A nanobody against an acidic loop surface of a phage Ryr domain protein

A site that mixes carboxylates with exposed hydrophobic side chains, mostly on loops, poses an awkward problem: a binder must cover the greasy parts while compensating any charge it takes out of water. Here the site belonged to a ryanodine receptor Ryr domain-containing protein from unclassified Caudoviricetes. All structures and binding outcomes were computed by a structure prediction model, and none was measured experimentally.

Target sequence: MISQKFLYLLAEACHEATKVISEQILSEEKKEWKLIDSATKARLINAVRRAIDDKVTDPAIAHANWVTDMEKDGWQFGDEFSEENKTHPCMVPYGELEVGQQTKDYIFLSILKPFYYL

Starting nanobody: EVQLVESGGGVVQPGGSLRLSCVASRIIFSLTRMAWYRQTPGNQRDWLATITSRGTTYYADSVKGRFTVSRDNAKNTVYLQMNSLRPEDTALYYCRDRKYDYWGQGTLVTVSS

Computed backbone of the complex, before any changes:
């Protein structure tokens, strides 16, 4: 049985792990989990639930799902990230991502895979 | 040393067209995402269009349907076809390499009657 508290903790772990990649490898600043807005938290919690339910192993699928979720919330591609304009430079097909950005999807799935068969 | 050189700017009447070119050197162009920006004398550089290494294109709402970005990897060149030009399109136009974050020197476009 999936616990909402457990999903929340997994979403936090995924966020904080990808934040390390963003800051240490990609030179991108990201807010820590407690400071991000509720819509972003909700998207990640739903992404975690979906990945576990569907037992996602392909990072391209995880990325495509993220793009779909962002589009539903009114986001579109923009060359620069902008919360005000709802633009994100990673809203491209997975094969168009730089390897460093692709790594975030691998990290996300690596954290979640141990929980697929509990 | 990376160089991006824009050309094709000039003076054109409202409703007219121009094609800008940006030639890149000393980068692996076929692997590089390229973008077009413009800047007016108020110092803000506005994003216009992006073309990915595989040729997928994206546009800002302000230029949708009027501007087309394309690339020719054999010539290390990215293009911006600008149609239905308006006076508010008057600006200095830059290309940008999104992998290494280099900018060209710009080419001036003036739309005036």
């Amino acid at each position: 049985m999936i616990s909402q508290k457990f999903l929340y903790l997994l979403a936090e772990a995924c966020h904080e792990a990808t934040k390390v990649i963003s800051e240490q490898i990609l030179s991108e600043e990201k807010k820590e989990w407690k400071l991000i807005d509720s819509a972003t938290k909700a998207r990640l919690i739903n992404a975690v639930r979906r990945a576990i339910d569907d037992k996602v192993t392909d990072p391209a699928i995880a990325h495509a799902n993220w793009v779909t979720d962002m589009e539903k919330d009114g986001w579109q591609f923009g060359d620069e990230f902008s919360e005000e304009n709802k633009t994100h430079p990673c809203m491209v097909p997975y094969g168009e991502l730089e390897v460093g950005q692709q790594t975030k999807d691998y990290i996300f799935l690596s954290i979640l895979k141990p929980f697929y068969y509990l | 040393e990376v160089q991006l050189v824009e050309s094709g700017g000039g003076v054109v009447q409202p409703g007219g067209s121009l094609r800008l070119s940006c030639v890149a050197s000393r980068i692996i162009f076929s692997l590089t995402r390229m973008a077009w920006y413009r800047q007016t004398p108020g110092n803000q550089r506005d994003w216009l269009a992006t073309i990915t290494s595989r040729g997928t294109t994206y546009y800002a709402d302000s230029v949708k349907g009027r501007f087309t970005v394309s690339r020719d990897n054999a010539k290390n060149t990215v293009y911006l076809q600008m149609n239905s030009l308006r006076p508010e399109d008057t600006a200095l136009y830059y290309c940008r390499d999104r992998k290494y974050d280099y900018w060209g020197q710009g080419t001036l476009v003036t739309v005036s009657s």

Numbering is sequential along each chain, not an antibody scheme. In the starting model, the binder's Tyr37, Trp47, Thr50, Arg96 and Arg98 surrounded target Asp79, while CDR2 lay across target Phe77, Val92 and Glu96. Each mutant was made from, and compared with, the best design so far, the incumbent.

Arg54Tyr/Tyr58Met, both in CDR2, gave a much poorer predicted binder. Arg54 had rested against target Glu96 and hydrogen-bonded to it through the backbone, while Tyr58 had covered target Phe77 and Val92. The mutant could not be placed reliably, and neither edit could be singled out.

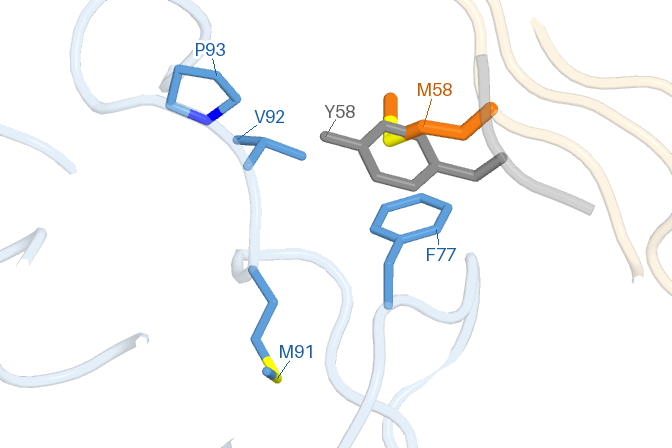
Tyr58Met, with the old side chain gray, the new one orange, and target Phe77, Met91, Val92 and Pro93 blue. Dashes in these pictures mark polar contacts in a single prediction; some don't hold up in repeat predictions, and the text doesn't count them.

With Arg98His in CDR3, the modelled interface deteriorated. Arginine had formed a salt bridge with target Asp79 and a hydrogen bond to its backbone. Histidine kept no stable contact, probably because it is shorter and mostly uncharged.

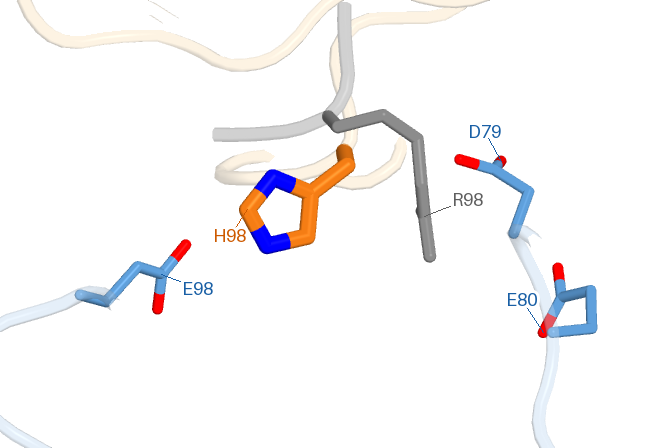
Arg98His beside target Asp79, Glu80 and Glu98.

Ser53Thr in CDR2 left predicted binding about the same and was not kept. Both side chains only grazed target Glu96, so the added methyl group apparently had little to act on.

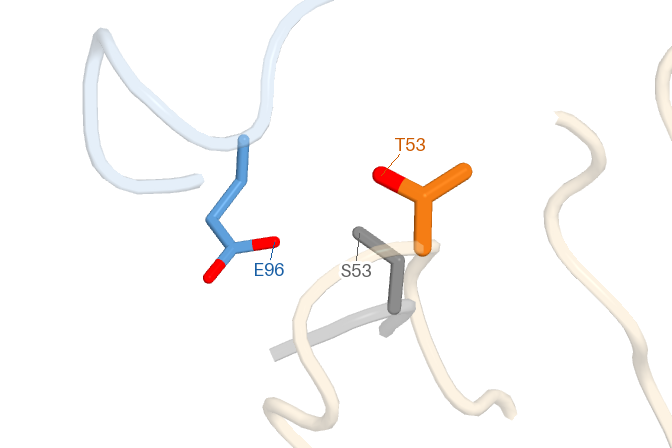
Ser53Thr near target Glu96.

Arg33His/Thr52Asn was far less likely to bind, by the model. Arg33 in CDR1 had hydrogen-bonded to the backbone of target Pro89, and Thr52 in CDR2 to target Glu96. Both replacements can form hydrogen bonds, though with different reach and geometry, which may be why no dependable pose emerged.

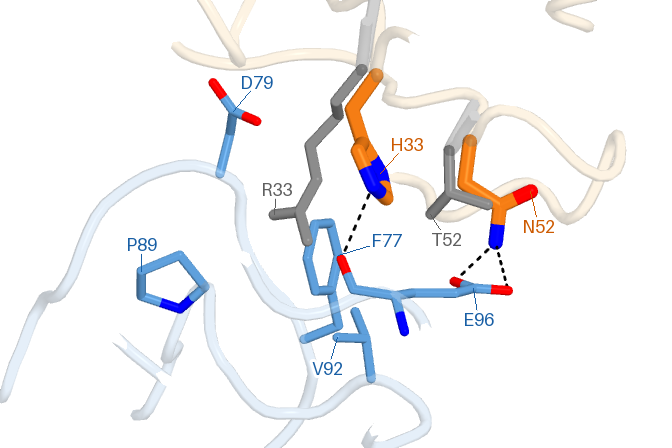
Arg33His/Thr52Asn with target Pro89, Val92 and Glu96.

The modelled interface deteriorated sharply with Arg33Met/Lys99Phe. The methionine side chain cannot donate Arg33's hydrogen bond to target Pro89, and phenylalanine removed a CDR3 charge that had just brushed target Glu98. The binding mode became uncertain, and either edit could have been responsible.

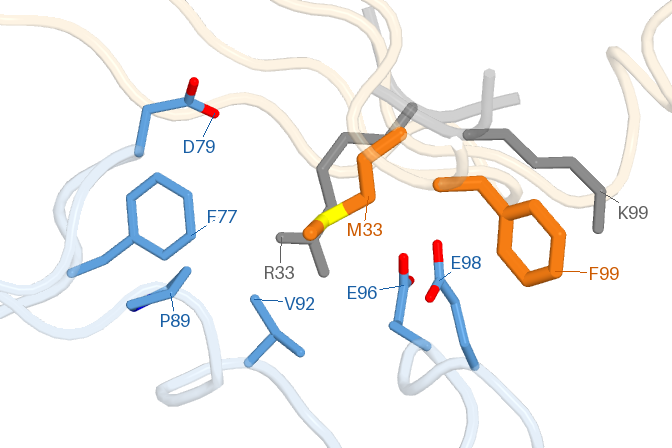
Arg33Met/Lys99Phe with target Pro89, Glu96 and Glu98.

Tyr58Met alone was a poorer predicted binder. The ring had lain against target Phe77 and Val92, and without it the model found no convincing pose; a flexible thioether may substitute badly for a flat aromatic face. The loss was smaller than with Arg54Tyr/Tyr58Met, suggesting that Tyr54 had added harm in that pair.

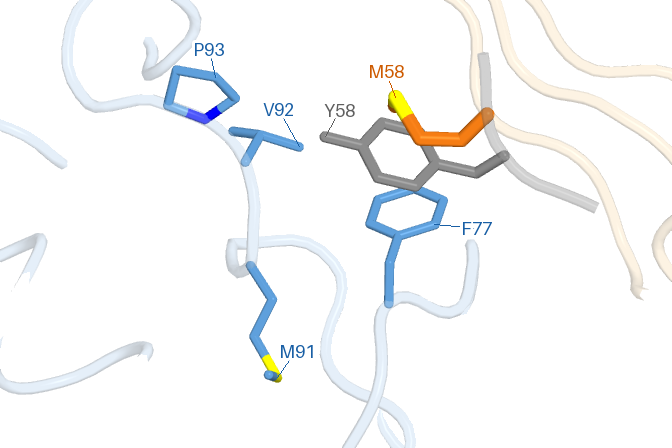
Tyr58Met beside target Phe77, Met91, Val92 and Pro93.

Thr50Arg/Tyr58Ser made binding much less likely in the model. Thr50 in CDR2 had touched target Phe77 and hydrogen-bonded to Asp79. Arginine might suit that carboxylate in charge but was plausibly too long, while serine removed the ring covering Phe77 and Val92. No reliable pose remained to distinguish these effects.

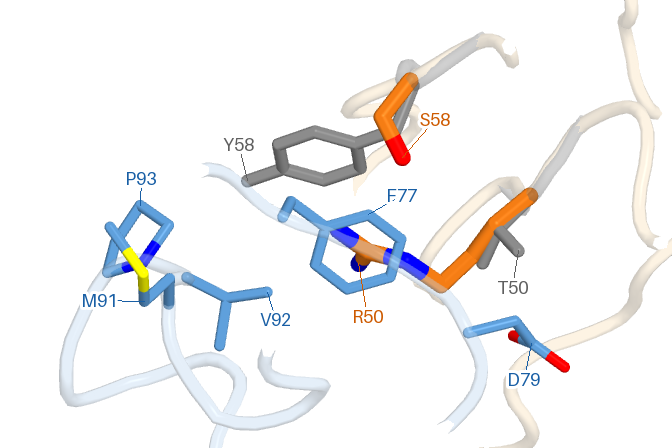
Thr50Arg/Tyr58Ser laid onto the incumbent's pose, with target Phe77, Asp79 and Val92.

Thr50His was a far poorer predicted binder. With no trustworthy placement to inspect, I can only infer that an imidazole did not fit where the small threonine had met target Phe77 and Asp79.

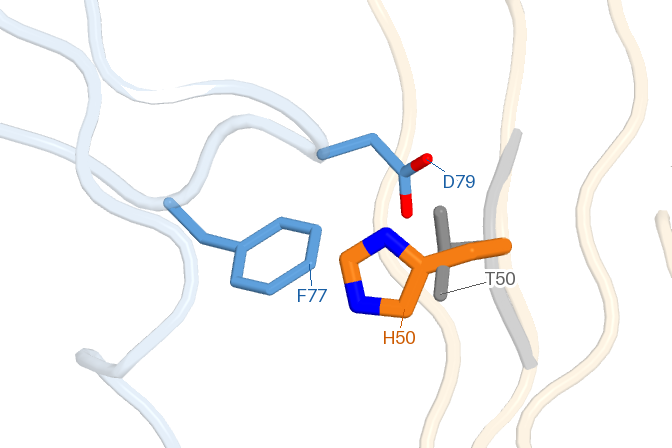
Thr50His laid onto the incumbent's pose, with target Phe77 and Asp79.

Under Tyr58Asn/Arg98Ile, the modelled interface deteriorated severely. The pair removed both the aromatic cover for target Phe77 and Val92 and Arg98's salt bridge to Asp79. The nanobody lost its defined position, perhaps because hydrophobic and charged contacts went together.

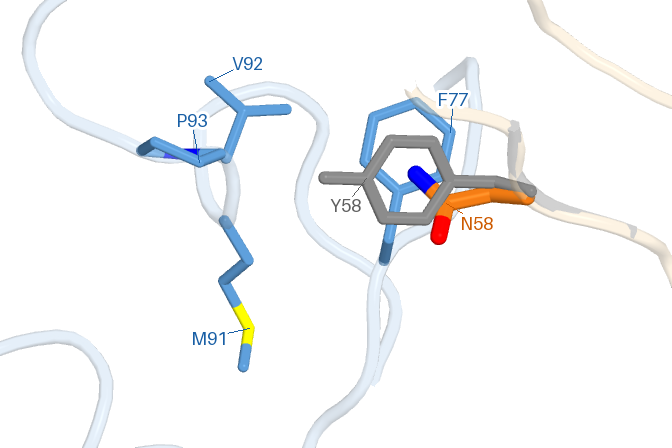
Tyr58Asn laid onto the incumbent's pose, with target Phe77 and Val92.

Thr50Leu was much less likely to bind, by the model. Leucine could in principle pack against target Phe77, but it brings extra bulk and no hydroxyl for Asp79. Either could explain why the prediction did not settle on a pose.

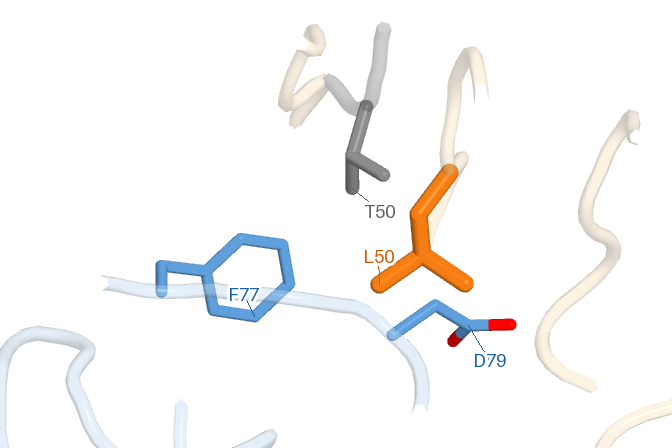
Thr50Leu beside target Phe77 and Asp79.

Thr52Pro yielded a poorer predicted binder. Threonine had leaned on target Glu96 and hydrogen-bonded to it, whereas the mutant's placement was doubtful. Proline lacks a hydrogen-bond donor and may also have distorted CDR2.

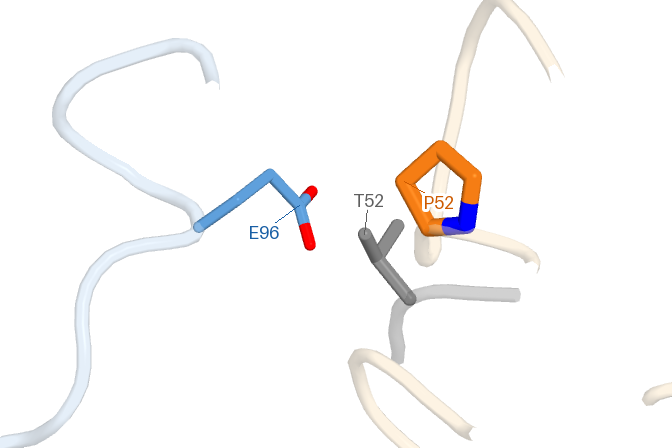
Thr52Pro near target Glu96.

Arg98Tyr greatly lowered the modelled likelihood of binding. Arginine's hold on target Asp79 gave way to an ill-defined complex. Tyrosine is long and can donate a hydrogen bond, so this result, alongside histidine's, suggested a need for positive charge on a flexible chain.

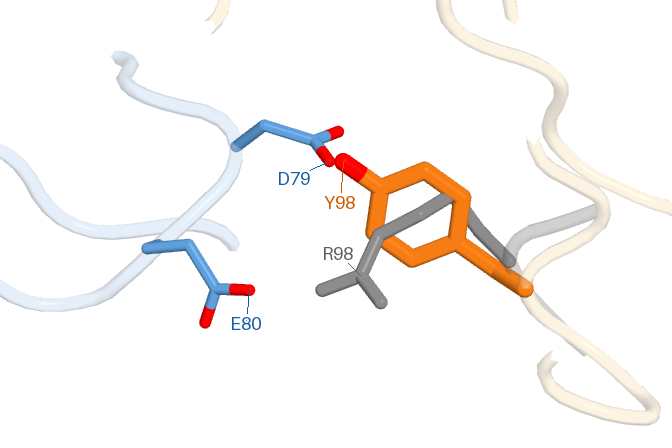
Arg98Tyr laid onto the incumbent's pose, with target Asp79 and Glu80.

Tyr58Phe/Arg98Pro was a much poorer predicted binder. Phenylalanine preserved the ring that had faced target Phe77 and Val92, while proline removed a salt bridge to Asp79 and constrained CDR3. No credible pose resulted. The earlier edits at position 98 made proline the likelier cause, though this pair could not establish that.

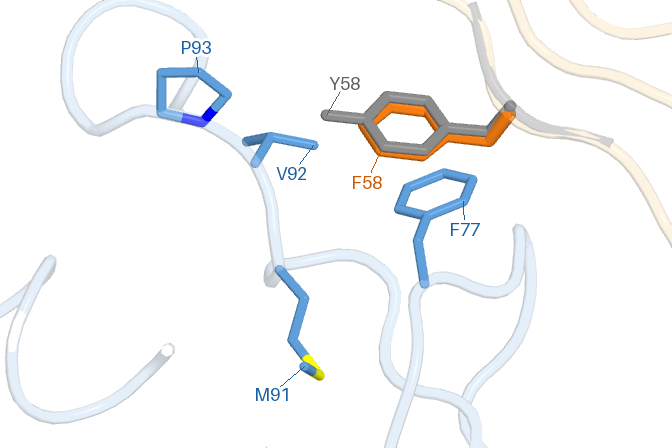
Tyr58Phe laid onto the incumbent's pose, with target Phe77 and Val92.

With Thr50Val the modelled interface deteriorated. Valine, nearly threonine's shape, still packed against target Phe77 but lost the hydrogen bond to Asp79. The hydroxyl therefore seemed to matter, and the heavier losses with histidine and leucine suggested that size did too.

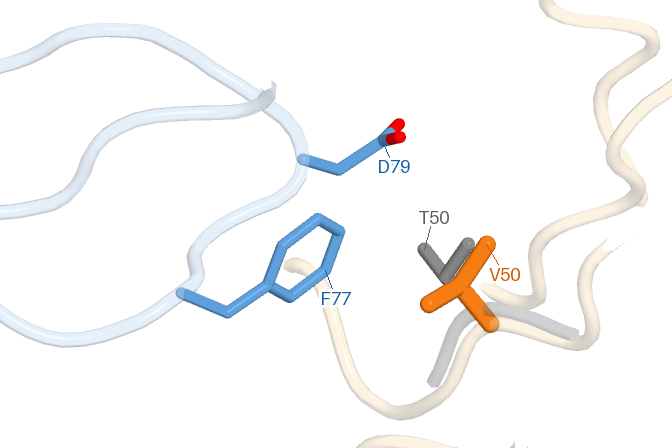
Thr50Val beside target Phe77 and Asp79.

Ala35Glu, at the end of CDR1, was far less likely to bind, by the model. Alanine had made only glancing contact with target Asp79. The mutant had no secure placement, presumably because it pushed a larger, negatively charged side chain toward that carboxylate.

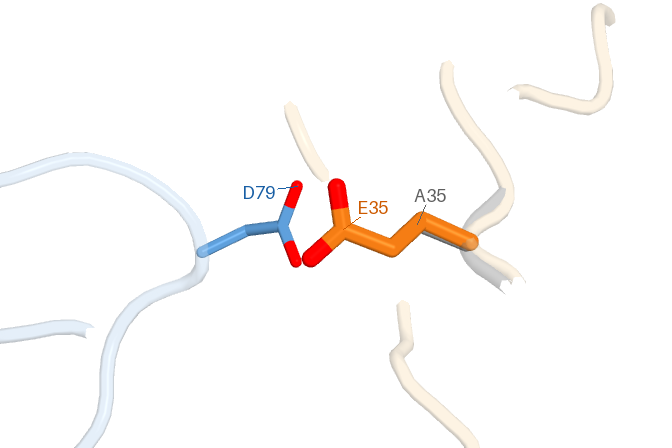
Ala35Glu laid onto the incumbent's pose, with target Asp79.

Arg54Gly was a much better predicted binder and replaced the starting design as the incumbent. Glycine gave up arginine's packing and backbone hydrogen bond with target Glu96, scarcely reaching it, while the binder's Thr52 gained packing against target Val92. These contacts hardly explain so large a gain. Glycine's small size or backbone freedom may have let CDR2 seat better.

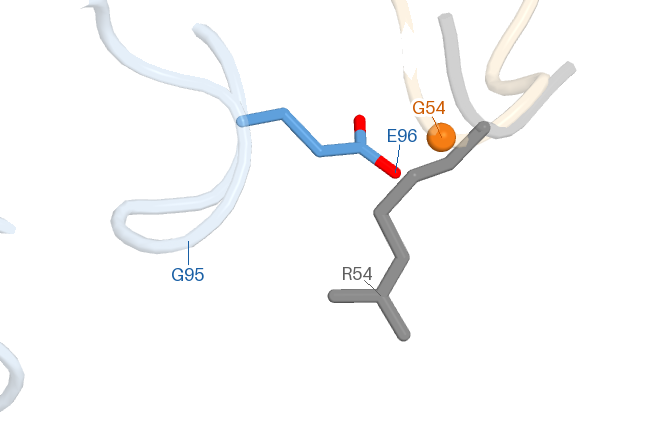
Arg54Gly near target Gly95 and Glu96.

On that Gly54 background, Arg33Ile made the modelled interface deteriorate badly. The hydrogen bond to the backbone of target Pro89 disappeared, and isoleucine merely skimmed Glu96 and Glu98. New packing of the binder's Lys99 against target Glu98 did not compensate, suggesting that position 33 needed a long hydrogen-bond donor.

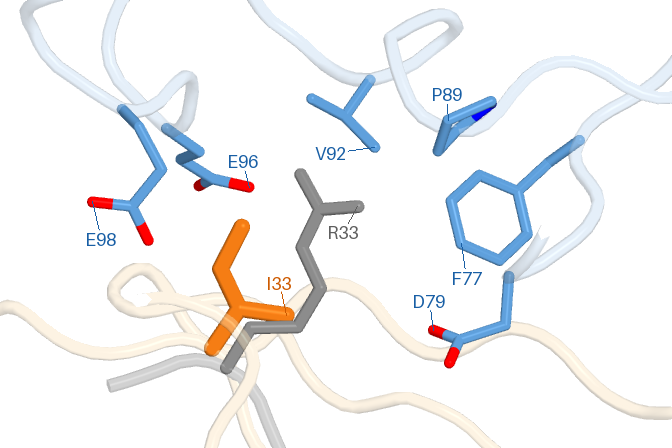
Arg33Ile with target Pro89, Glu96 and Glu98.

Ser53Thr/Tyr58Phe improved the modelled interface, and both edits were kept. Thr53 grazed target Glu96 as serine had, and Phe58 covered Phe77 and Val92 as tyrosine had, so these contacts did not explain the gain. A less polar ring may suit that patch, but neither edit was tried alone with Gly54.

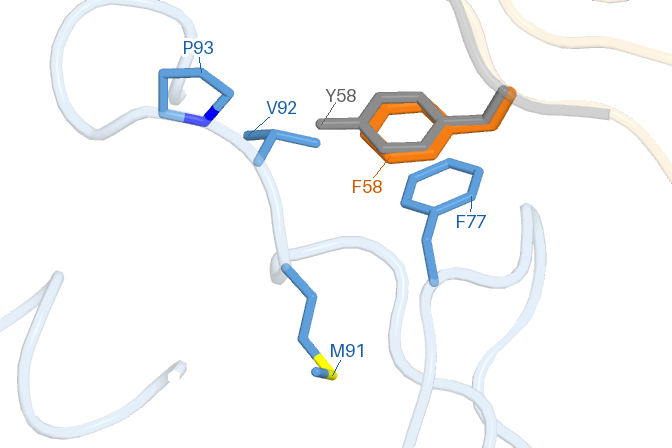
Tyr58Phe beside target Phe77, Met91, Val92 and Pro93.

The best design overall thus carried Ser53Thr/Arg54Gly/Tyr58Phe. It was a far better predicted binder than the start, although its interface was modelled with only moderate confidence.

Final nanobody: EVQLVESGGGVVQPGGSLRLSCVASRIIFSLTRMAWYRQTPGNQRDWLATITTGGTTFYADSVKGRFTVSRDNAKNTVYLQMNSLRPEDTALYYCRDRKYDYWGQGTLVTVSS

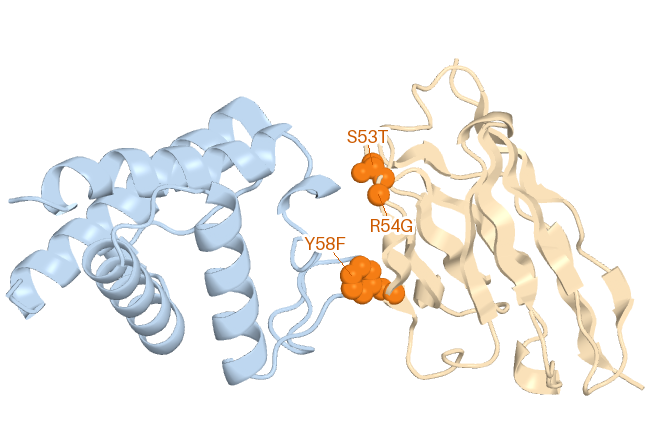
The final complex, with the target pale blue, the binder pale orange and the side chains that differ from the start as orange spheres.

The predictions favored a binder that surrounded target Asp79 and Glu80 with positive charge and hydrogen-bond donors. In the final model, the binder's Arg96 and Arg98 formed salt bridges to both, Tyr37 and Thr50 hydrogen-bonded to Asp79, and Arg33 reached the backbone of target Pro89. The binder's Trp47 and Phe58 supplied aromatic packing against target Phe77, while Thr52 and Thr56 hydrogen-bonded to target Glu96. Binder positions 37, 47, 56 and 96 were never varied, so their roles rest on modelled contacts alone.

Among the positions varied, the model preferred arginine at 33 and 98, a small hydroxyl-bearing threonine at 50 and 52, an aromatic ring at 58 and glycine at 54, with serine or threonine acceptable at 53. It disfavored bulk at 50, proline at 52, an acid at 35 next to target Asp79, and every replacement tried for Arg33 or Arg98.